Interviewer: The target is a SAM-dependent methyltransferase from Cytophaga: MSSNTDPLGTAIIDYLNQTNDPIITVESNLTEPDEIPVRYLFRNKSEMPEKELFALSKAEGRILDVGAGAGAHARILQDENKLVVALDNSAKCCEAMKKQGIKHVVCEDFFTYSDNEKFDTIFLFMNGFGIAGTIDNLEPFLIKCKSLLKPNGKIIGESADIIYLFEEEDGSVNININGKYHGEILYQMSYRNELSGWFPWLYVSVDILTDIAEKAGLKQVDLYEGMDSDYVICLQNQG

The starting binder is a nanobody, numbered sequentially along its chain: QVQLQESGGGLVQPGGSLRLSCAASGTSYFINNVGWYRQAPGKERELVASIIGFGFTKYAESVEGRFTISRDNVKNTLYLQMNSLKPEDTAMYYCRDSDFDSWGQGTQVTVSS

The predicted pose of the binder on its target:
């Protein structure tokens, strides 16, 4: 079901219709507003950062792209003759992916999605572990991912530890100790007269993610470390 | 793949202001993880200010309150507004895109009486 509050989807459809050069405004509870040009969401492989190229290089078998958005990564995988299912809960994003010729688009909420045929690879691009929303929901999120994986299938996903945003130059850390994990962020997107409302998004350190993943039966088997505490991790289903 | 070009450096008196610009080309797209670094003669390159992700900014303690990092994602340009300049701000200033591990060639800022 499409909502009247889908600024990302509206902007993506506007881009495809070539009516303007859409810009999305993103706010967080920690920062001033920032802008995302929608054209970035349509980037090709030569325009992707190294961490995304690392992730794409690990694709095997039947692939699920969770939160596929405008379909940049799914399109590349399909053009390389990979079997990819692009999943997004936005009706407009799904419409956009279909208009671009992506063959297997599913418009559903990830937490209710099921498939009789499991996946060899689940991708979580662009900080996609953030879909968990909070640290408390990370284990349930990973259990859901595992339920969609074949034996020995892998989650290949991106996150970052954002603790550096709270560090002083002397190495001390200035964080709120009110019981919330520092990587739990609230975002709001806007475009034209649409607001998404505030939604949670999770950034999680490798150590915490790996510990929680082990409880869910997933083992770290590869890691790409970026320069700003961002990373791409490969988590393998242990059966 | 991403080419970065700094501009706006120059000679300025103490207390003055400069605005540095960094234009990205090659892809002409949103610069996501970007920052300004500087290197004074005989010193190591240090972070001055950065934007990570969607608006998370960080400043070196020595410049906080005086410098402001910003970007214009329509023009695909990163800026550094430098106010209340001091002689210790004299350095070569570099723009960096961490996602592509790319550096500009630098622009010289000299603050002298």
């Amino acid at each position: 079901m499409s909502s009247n509050t889908d600024p990302l989807g509206t902007a993506i459809i506007d881009y495809l219709n070539q009516t303007n050069d859409p810009i999305i405004t993103v706010e967080s509870n920690l920062t001033e507003p920032d802008e995302i040009p929608v054209r970035y969401l349509f980037r090709n492989k030569s325009e992707m950062p190294e961490k995304e190229l690392f992730a794409l290089s690990k694709a095997e078998g039947r692939i699920l792209d969770v939160g596929a958005g405008a379909g940049a990564h799914a399109r590349i995988l399909q053009d390389e003759n990979k079997l990819v299912v692009a999943l997004d809960n936005s009706a407009k994003c799904c419409e956009a992916m279909k208009k671009q010729g992506i063959k297997h688009v599913v418009c559903e909420d990830f937490f209710t999605y099921s498939d009789n045929e499991k996946f060899d690879t689940i991708f979580l691009f662009m900080n996609g572990f953030g879909i968990a929303g909070t640290i408390d929901n990370l284990e349930p999120f990973l259990i859901k991912c595992k339920s969609l994986l074949k034996p020995n299938g892998k989650i290949i996903g991106e996150s970052a530890d954002i603790i550096y945003l709270f560090e002083e130059e002397d190495g001390s850390v200035n964080i709120n100790i009110n019981g919330k994990y520092h990587g739990e962020i609230l975002y709001q997107m806007s475009y034209r007269n649409e607001l998404s409302g505030w939604f949670p998004w999770l950034y999680v350190s490798v150590d915490i993610l790996t510990d929680i993943a082990e409880k869910a039966g997933l083992k770290q088997v590869d890691l790409y470390e970026g320069m700003d505490s961002d990373y791409v991790i490969c988590l393998q289903n242990q059966g | 793949q991403v080419q970065l070009q700094e501009s706006g450096g120059g000679l300025v008196q103490p207390g003055g202001s400069l605005r540095l610009s960094c234009a990205a080309s090659g892809t002409s797209y949103f610069i996501n993880n970007v920052g300004w670094y500087r290197q004074a003669p005989g010193k190591e390159r240090e972070l001055v200010a950065s934007i990570i992700g969607f608006g998370f900014t960080k400043y070196a303690e020595s410049v906080e309150g005086r410098f402001t990092i910003s970007r214009d994602n329509v023009k695909n340009t990163l800026y550094l507004q430098m106010n209340s300049l001091k002689p210790e701000d004299t350095a070569m200033y570099y723009c960096r895109d961490s996602d592509f591990d790319s550096w500009g060639q630098g622009t010289q800022v000299t603050v002298s009486s």

Designer: All structures and binding outcomes here come from computational prediction, with nothing measured.

Interviewer: The first step is F54K+F100L. The binder's F54, in CDR2, rests on target V26, I36 and Y187, and its F100, in CDR3, on E47, M48 and P49. Is the variant predicted to bind less well?

Designer: Yes, far less well, with no reliable binding arrangement. Lysine probably suits that hydrophobic patch poorly, though F100L may contribute.

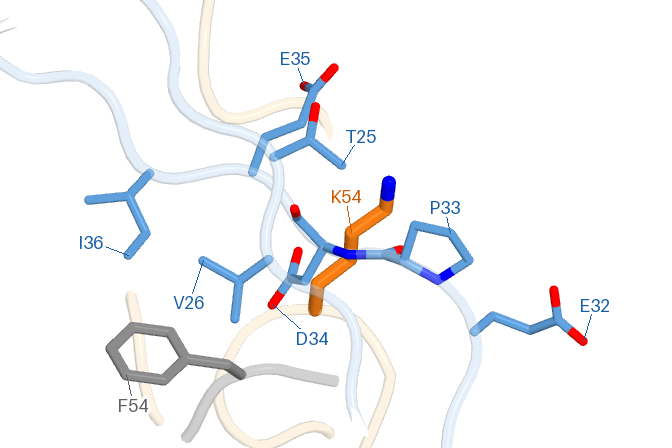
F54K laid onto the earlier pose near target V26, D34 and I36, with the old side chain gray, the new orange and target residues blue. Dashes in these pictures mark polar contacts in a single prediction; the text counts only contacts that most of the models share.

Interviewer: Take Y29P+F100V+D101E. In CDR1, Y29 lies against target R39, Y40 and E47, hydrogen-bonding to E47. F100 also touches target E47, and D101 touches M227. Improvement or regression?

Designer: A predicted regression, with an uncertain pose. Proline lacks tyrosine's ring surface and hydroxyl, which could matter.

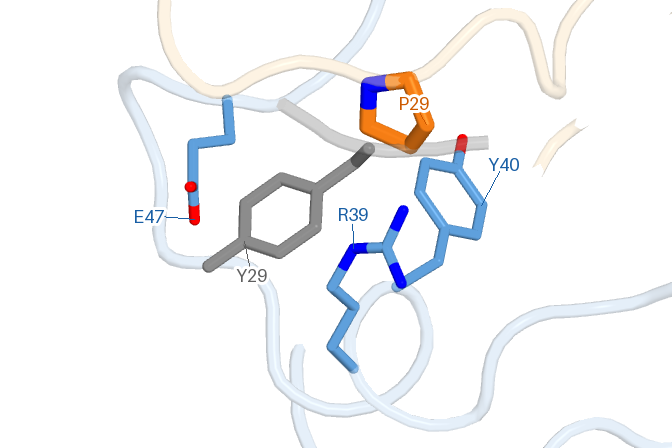
Y29P beside target R39, Y40 and E47.

Interviewer: In G55K+F100M, G55 starts with a backbone hydrogen bond to target D34, and F100 covers target E47 to P49. Would the complex be more or less stable?

Designer: More stable in the prediction, so this becomes the baseline. K55 contacts target P33 and D34 and hydrogen-bonds to P33's backbone, while M100 retains E47 and M48. A long, positive side chain plausibly suits that acidic loop, but neither substitution appears alone.

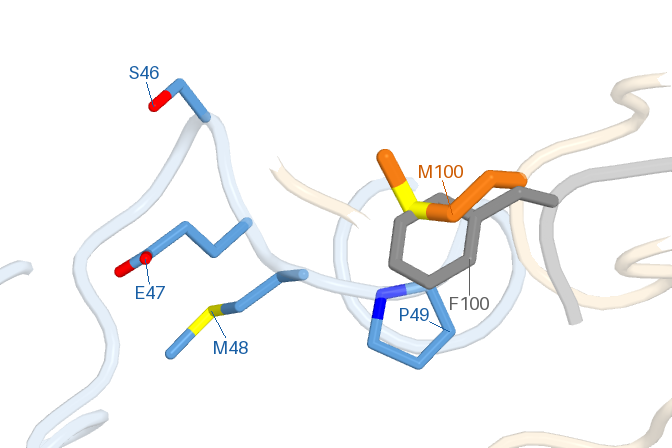
F100M beside target S46, E47, M48 and P49.

Interviewer: Consider Y29I+S50A+S98G. Y29 holds target R39, Y40 and E47, S50 has no consistent contact, and S98 hydrogen-bonds to target D228. Should I expect binding to stay intact or change?

Designer: Expect a large change for the worse, with no dependable pose. Removing two hydroxyls that bond to target carboxylates may explain it.

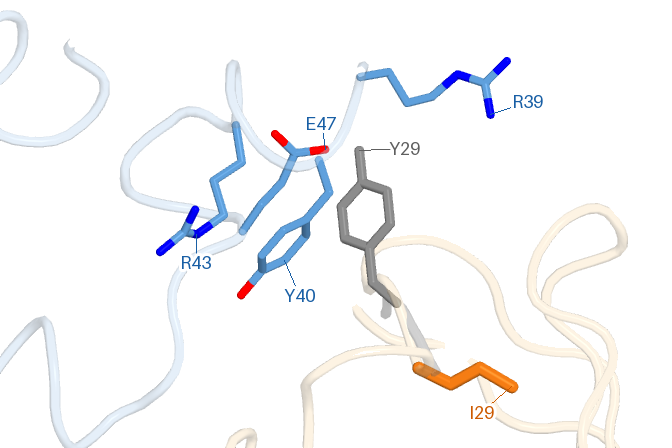
Y29I beside target R39, Y40, R43 and E47.

Interviewer: T27M+I31M alters CDR1, where T27 touches target E47, and I31 touches I36 and Y40. Gain, loss or no change?

Designer: A predicted loss. Both methionines keep those partners, and M31 adds target M126. However, binder F56 leaves target L30 and binder V74 leaves target I23, so the longer side chains may shift the fit.

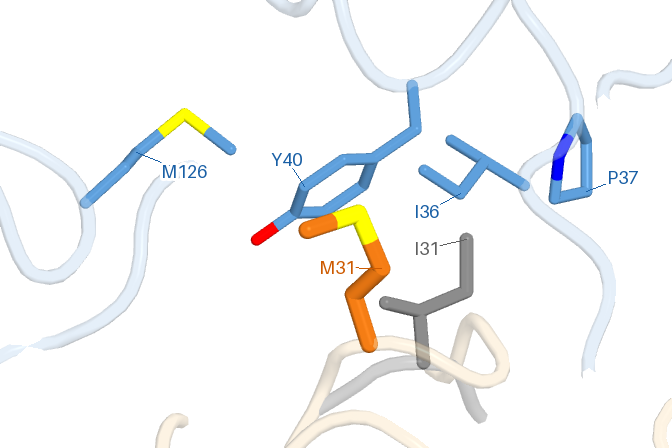
I31M among target I36, P37, Y40 and M126.

Interviewer: In N32S+T57I+S98I, N32 grazes target Y40 and P49, T57 grazes Y164 and L165, and S98 hydrogen-bonds to D228. How do you rate it for affinity?

Designer: Negative, most likely, by the prediction. All three new residues only brush the target. Isoleucine cannot hydrogen-bond to the side chain of target D228, a plausible cost.

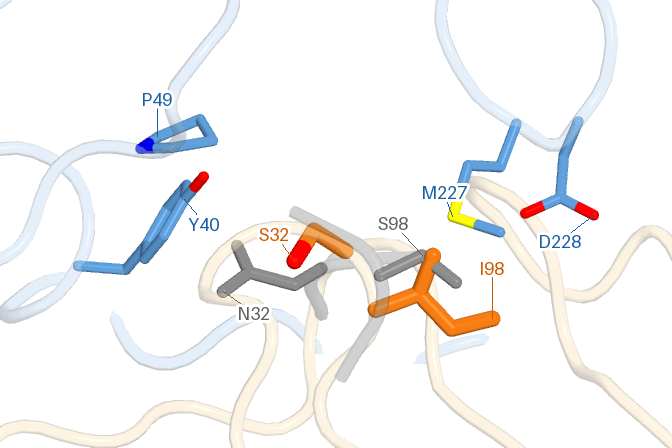
S98I and N32S with target Y40, P49, M227 and D228.

Interviewer: Y29F+K55G changes the tyrosine bonded to target E47 and the lysine against target P33 and D34. Does it bind less well?

Designer: Yes, far less well in the model, which finds no convincing pose. The starting binder docked with G55, so I suspect Y29's missing hydroxyl matters too.

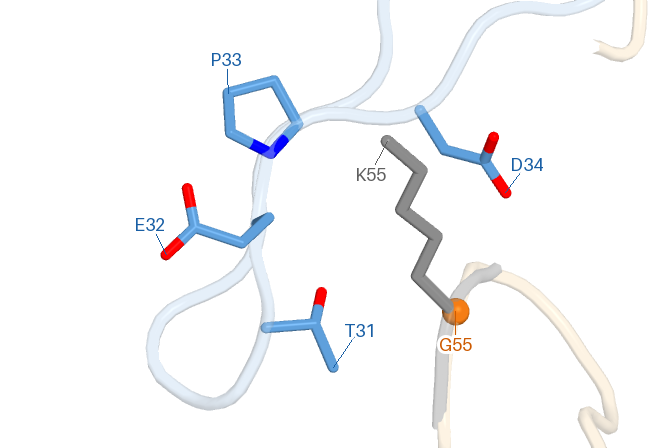
K55G beside target T31, E32, P33 and D34.

Interviewer: Now G53F+F54L+D99S. G53 skims target D34. F54 contacts target V26, I36 and Y187 and bonds to T31 through its backbone. D99 touches target P49, shares a backbone hydrogen bond with E50 and sits near D230. Improvement or regression?

Designer: A predicted improvement, and all three carry forward. F53 meets target Y203 and makes a backbone hydrogen bond to Y164. L54 nestles against target I162, L165, I185 and Y187. S99 keeps the bond to target E50 without repelling D230. Added hydrophobic burial and reduced repulsion could both help.

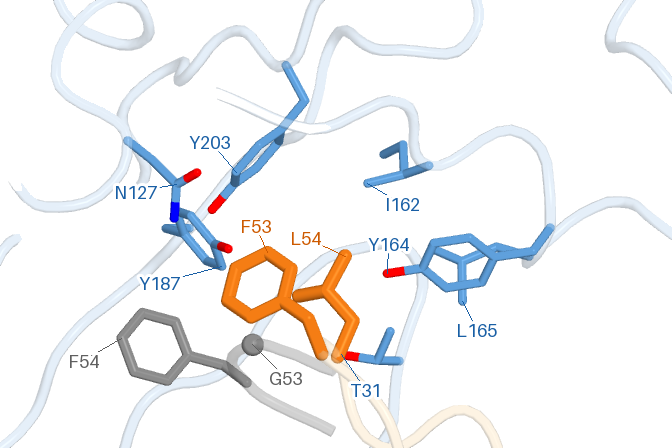
F54L and G53F among target I162, Y164, L165, Y187 and Y203.

Interviewer: With I52F+F53I+R96S, I52 starts against target Y164 and D228, F53 engages Y164 and Y203, and R96 leans on M227. More or less stable?

Designer: Much less stable, as modelled. F52 and I53 keep the same partners, while S96 loses steady contact. Losing arginine's reach and charge on an acidic target may hurt, but the contacts hardly explain so large a drop.

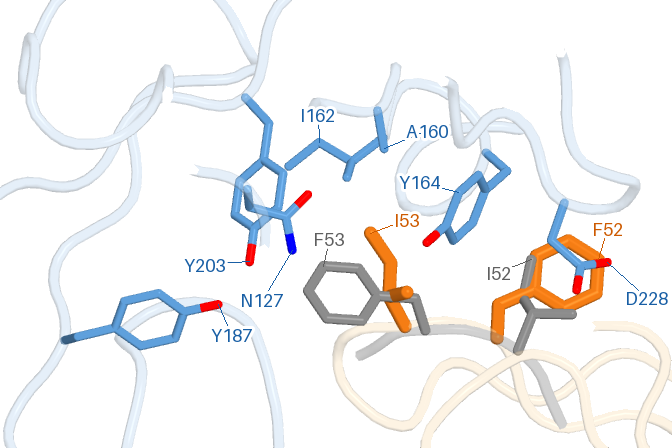
F53I and I52F near target Y164, Y187, Y203 and D228.

Interviewer: In K55R+S99L+D101S, K55 engages target P33 and D34, S99 bonds to E50's backbone, and D101 lies against E50 despite their shared charge. Will binding stay intact?

Designer: It is predicted to change greatly for the worse. No trustworthy pose emerges, so the cause is unclear. Keeping one positive charge and removing a negative one is not enough here.

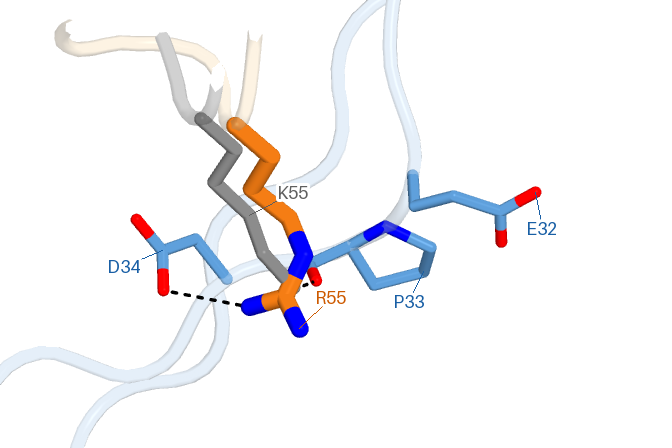
K55R beside target E32, P33 and D34.

Interviewer: I52P+F53M replaces I52, against target Y164 and D228, and F53, against Y164 and Y203. Gain, loss or no change?

Designer: A large predicted loss. P52 keeps only target D228, M53 has no lasting contact, and binder L54 leaves target I162, L165 and I185. CDR2 seems to lift off the hydrophobic patch.

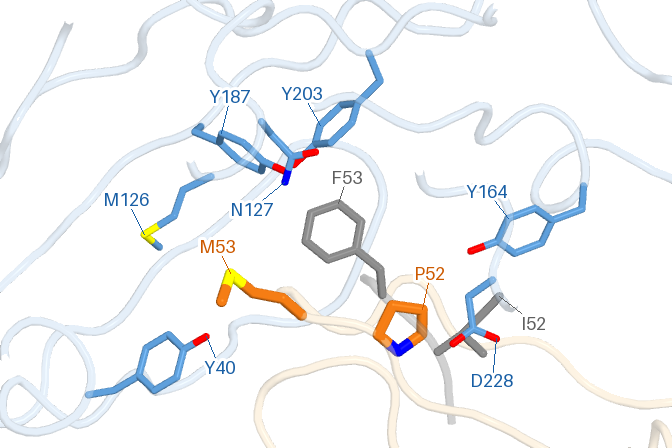
F53M and I52P near target Y164, Y187, Y203 and D228.

Interviewer: Rate F53Y+F56H+R96S for affinity. F53 engages target Y164 and Y203, F56 rests on Y164 and L165, and R96 on M227.

Designer: Strongly negative in the prediction. Y53 trades target Y203 for D230 and gains hydrogen bonds to K51 and E158. H56 keeps its partners, while S96 again loses contact. The new bonds may not repay the cost of burying more polar groups.

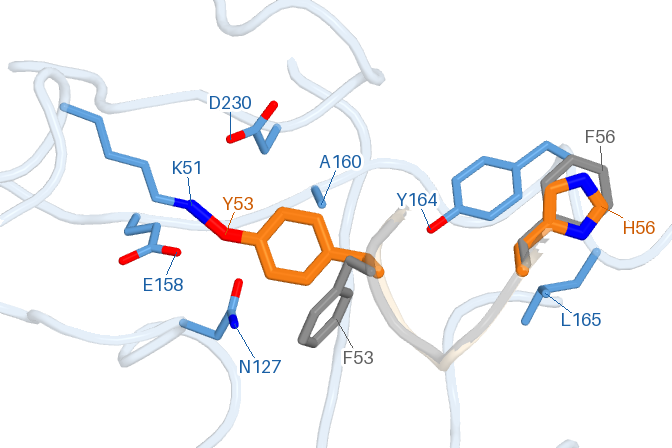
F53Y and F56H with target K51, E158, Y164, L165 and D230.

Interviewer: In N32V+F53W, N32 just brushes target Y40, while F53 contacts Y203 and bonds to Y164. Does the variant bind less well?

Designer: Yes, by the prediction. V32 makes no steady contact, and W53 keeps target Y203 but loses the bond. Binder T27 leaves target E47, and binder Y29 and I31 leave Y40. Although binder F30 gains target P37 and Y40, CDR1 appears less well seated.

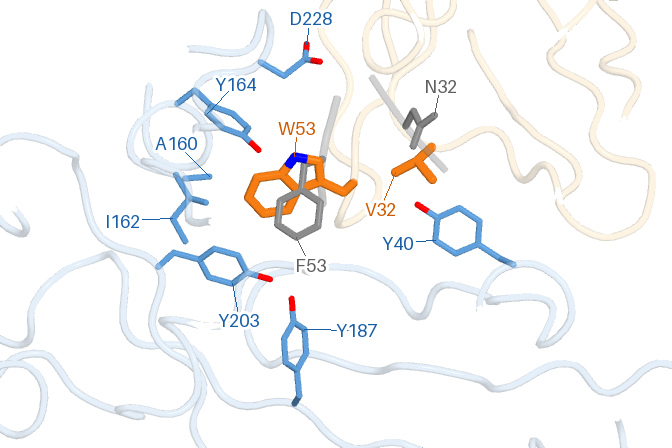
F53W and N32V with target Y40, Y164, Y187 and Y203.

Interviewer: L54P changes the leucine against target I162, L165, I185 and Y187. Improvement or regression?

Designer: A predicted improvement, giving a new baseline. P54 keeps target Y187 and makes a backbone hydrogen bond to T31. Binder F53 moves from target Y164 and Y203 to V26, binder I31 regains target I36, and binder N33 bonds to target D230. Proline may hold CDR2 in a shape that seats its neighbors better.

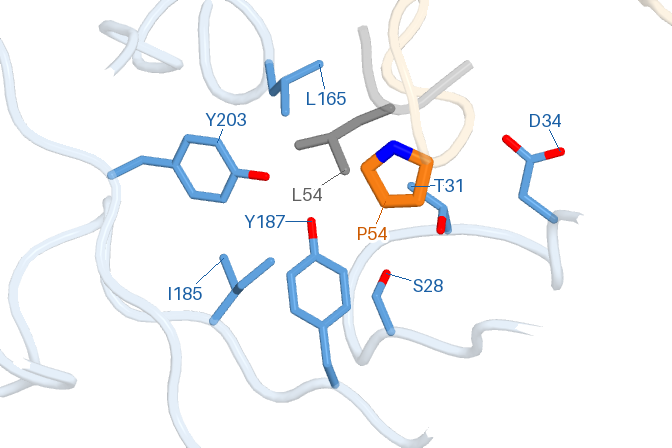
L54P among target T31, L165, I185 and Y187.

Interviewer: Take K55D+F56Y. K55 spans target T31 to D34, bonding to P33 and D34, and F56 contacts L30, T31, I162, L165 and Y203. More or less stable?

Designer: Far less stable in the prediction, without a credible pose. Aspartate probably repels target E32 and D34, and tyrosine's hydroxyl may fit poorly among hydrophobic residues.

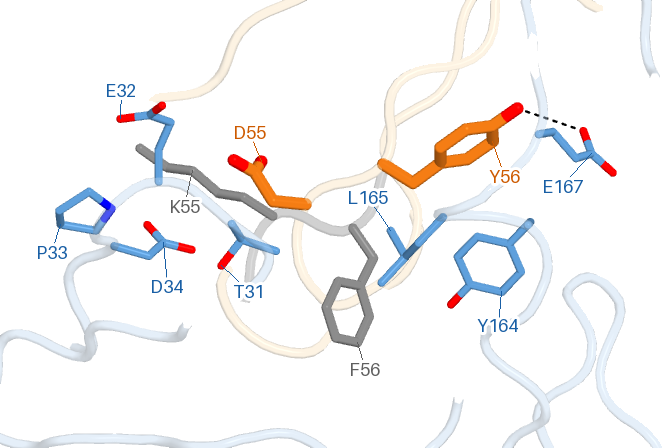
F56Y and K55D near target T31, E32, P33, D34 and L165.

Interviewer: Which design comes out best?

Designer: The one carrying G53F+F54P+G55K+D99S+F100M, predicted to bind far better than the start, with a confidently modelled interface: QVQLQESGGGLVQPGGSLRLSCAASGTSYFINNVGWYRQAPGKERELVASIIFPKFTKYAESVEGRFTISRDNVKNTLYLQMNSLKPEDTAMYYCRDSSMDSWGQGTQVTVSS

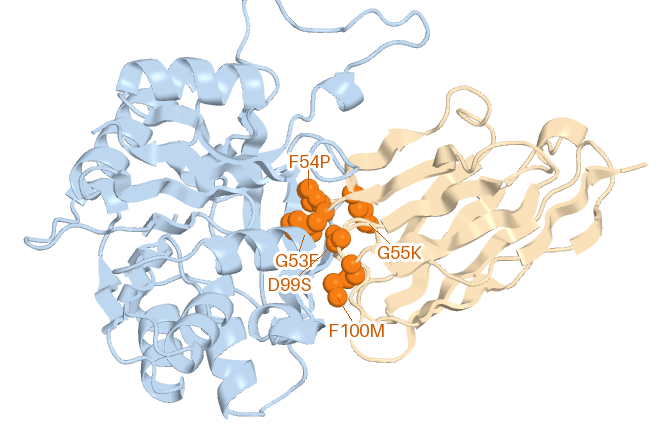
The final complex, with the target pale blue, the binder pale orange and side chains differing from the start as orange spheres.

Interviewer: What does this target want from a binder?

Designer: The predictions favor a hydrophobic CDR2, with F53 on target V26 and I36, compact P54 on Y187, and F56 on L30, I162, L165 and Y203. Beside them, binder K55 and framework R71 supply positive charge near target D34.

They also favor binder Y29's ring and hydroxyl at target R39, Y40 and E47, with hydrophobic M100 on E47 and M48. Small polar N33 and S98 bond to target D230 and D228, R96 reaches M227, and neutral S99 suits the acidic surroundings.

The predictions argue against charge at binder position 54, an acid at 55, more polar rings at 53 or 56, and replacing Y29, R96 or S98. Only L54P is tested alone, so the other preferences are inferred from combined substitutions and modelled contacts.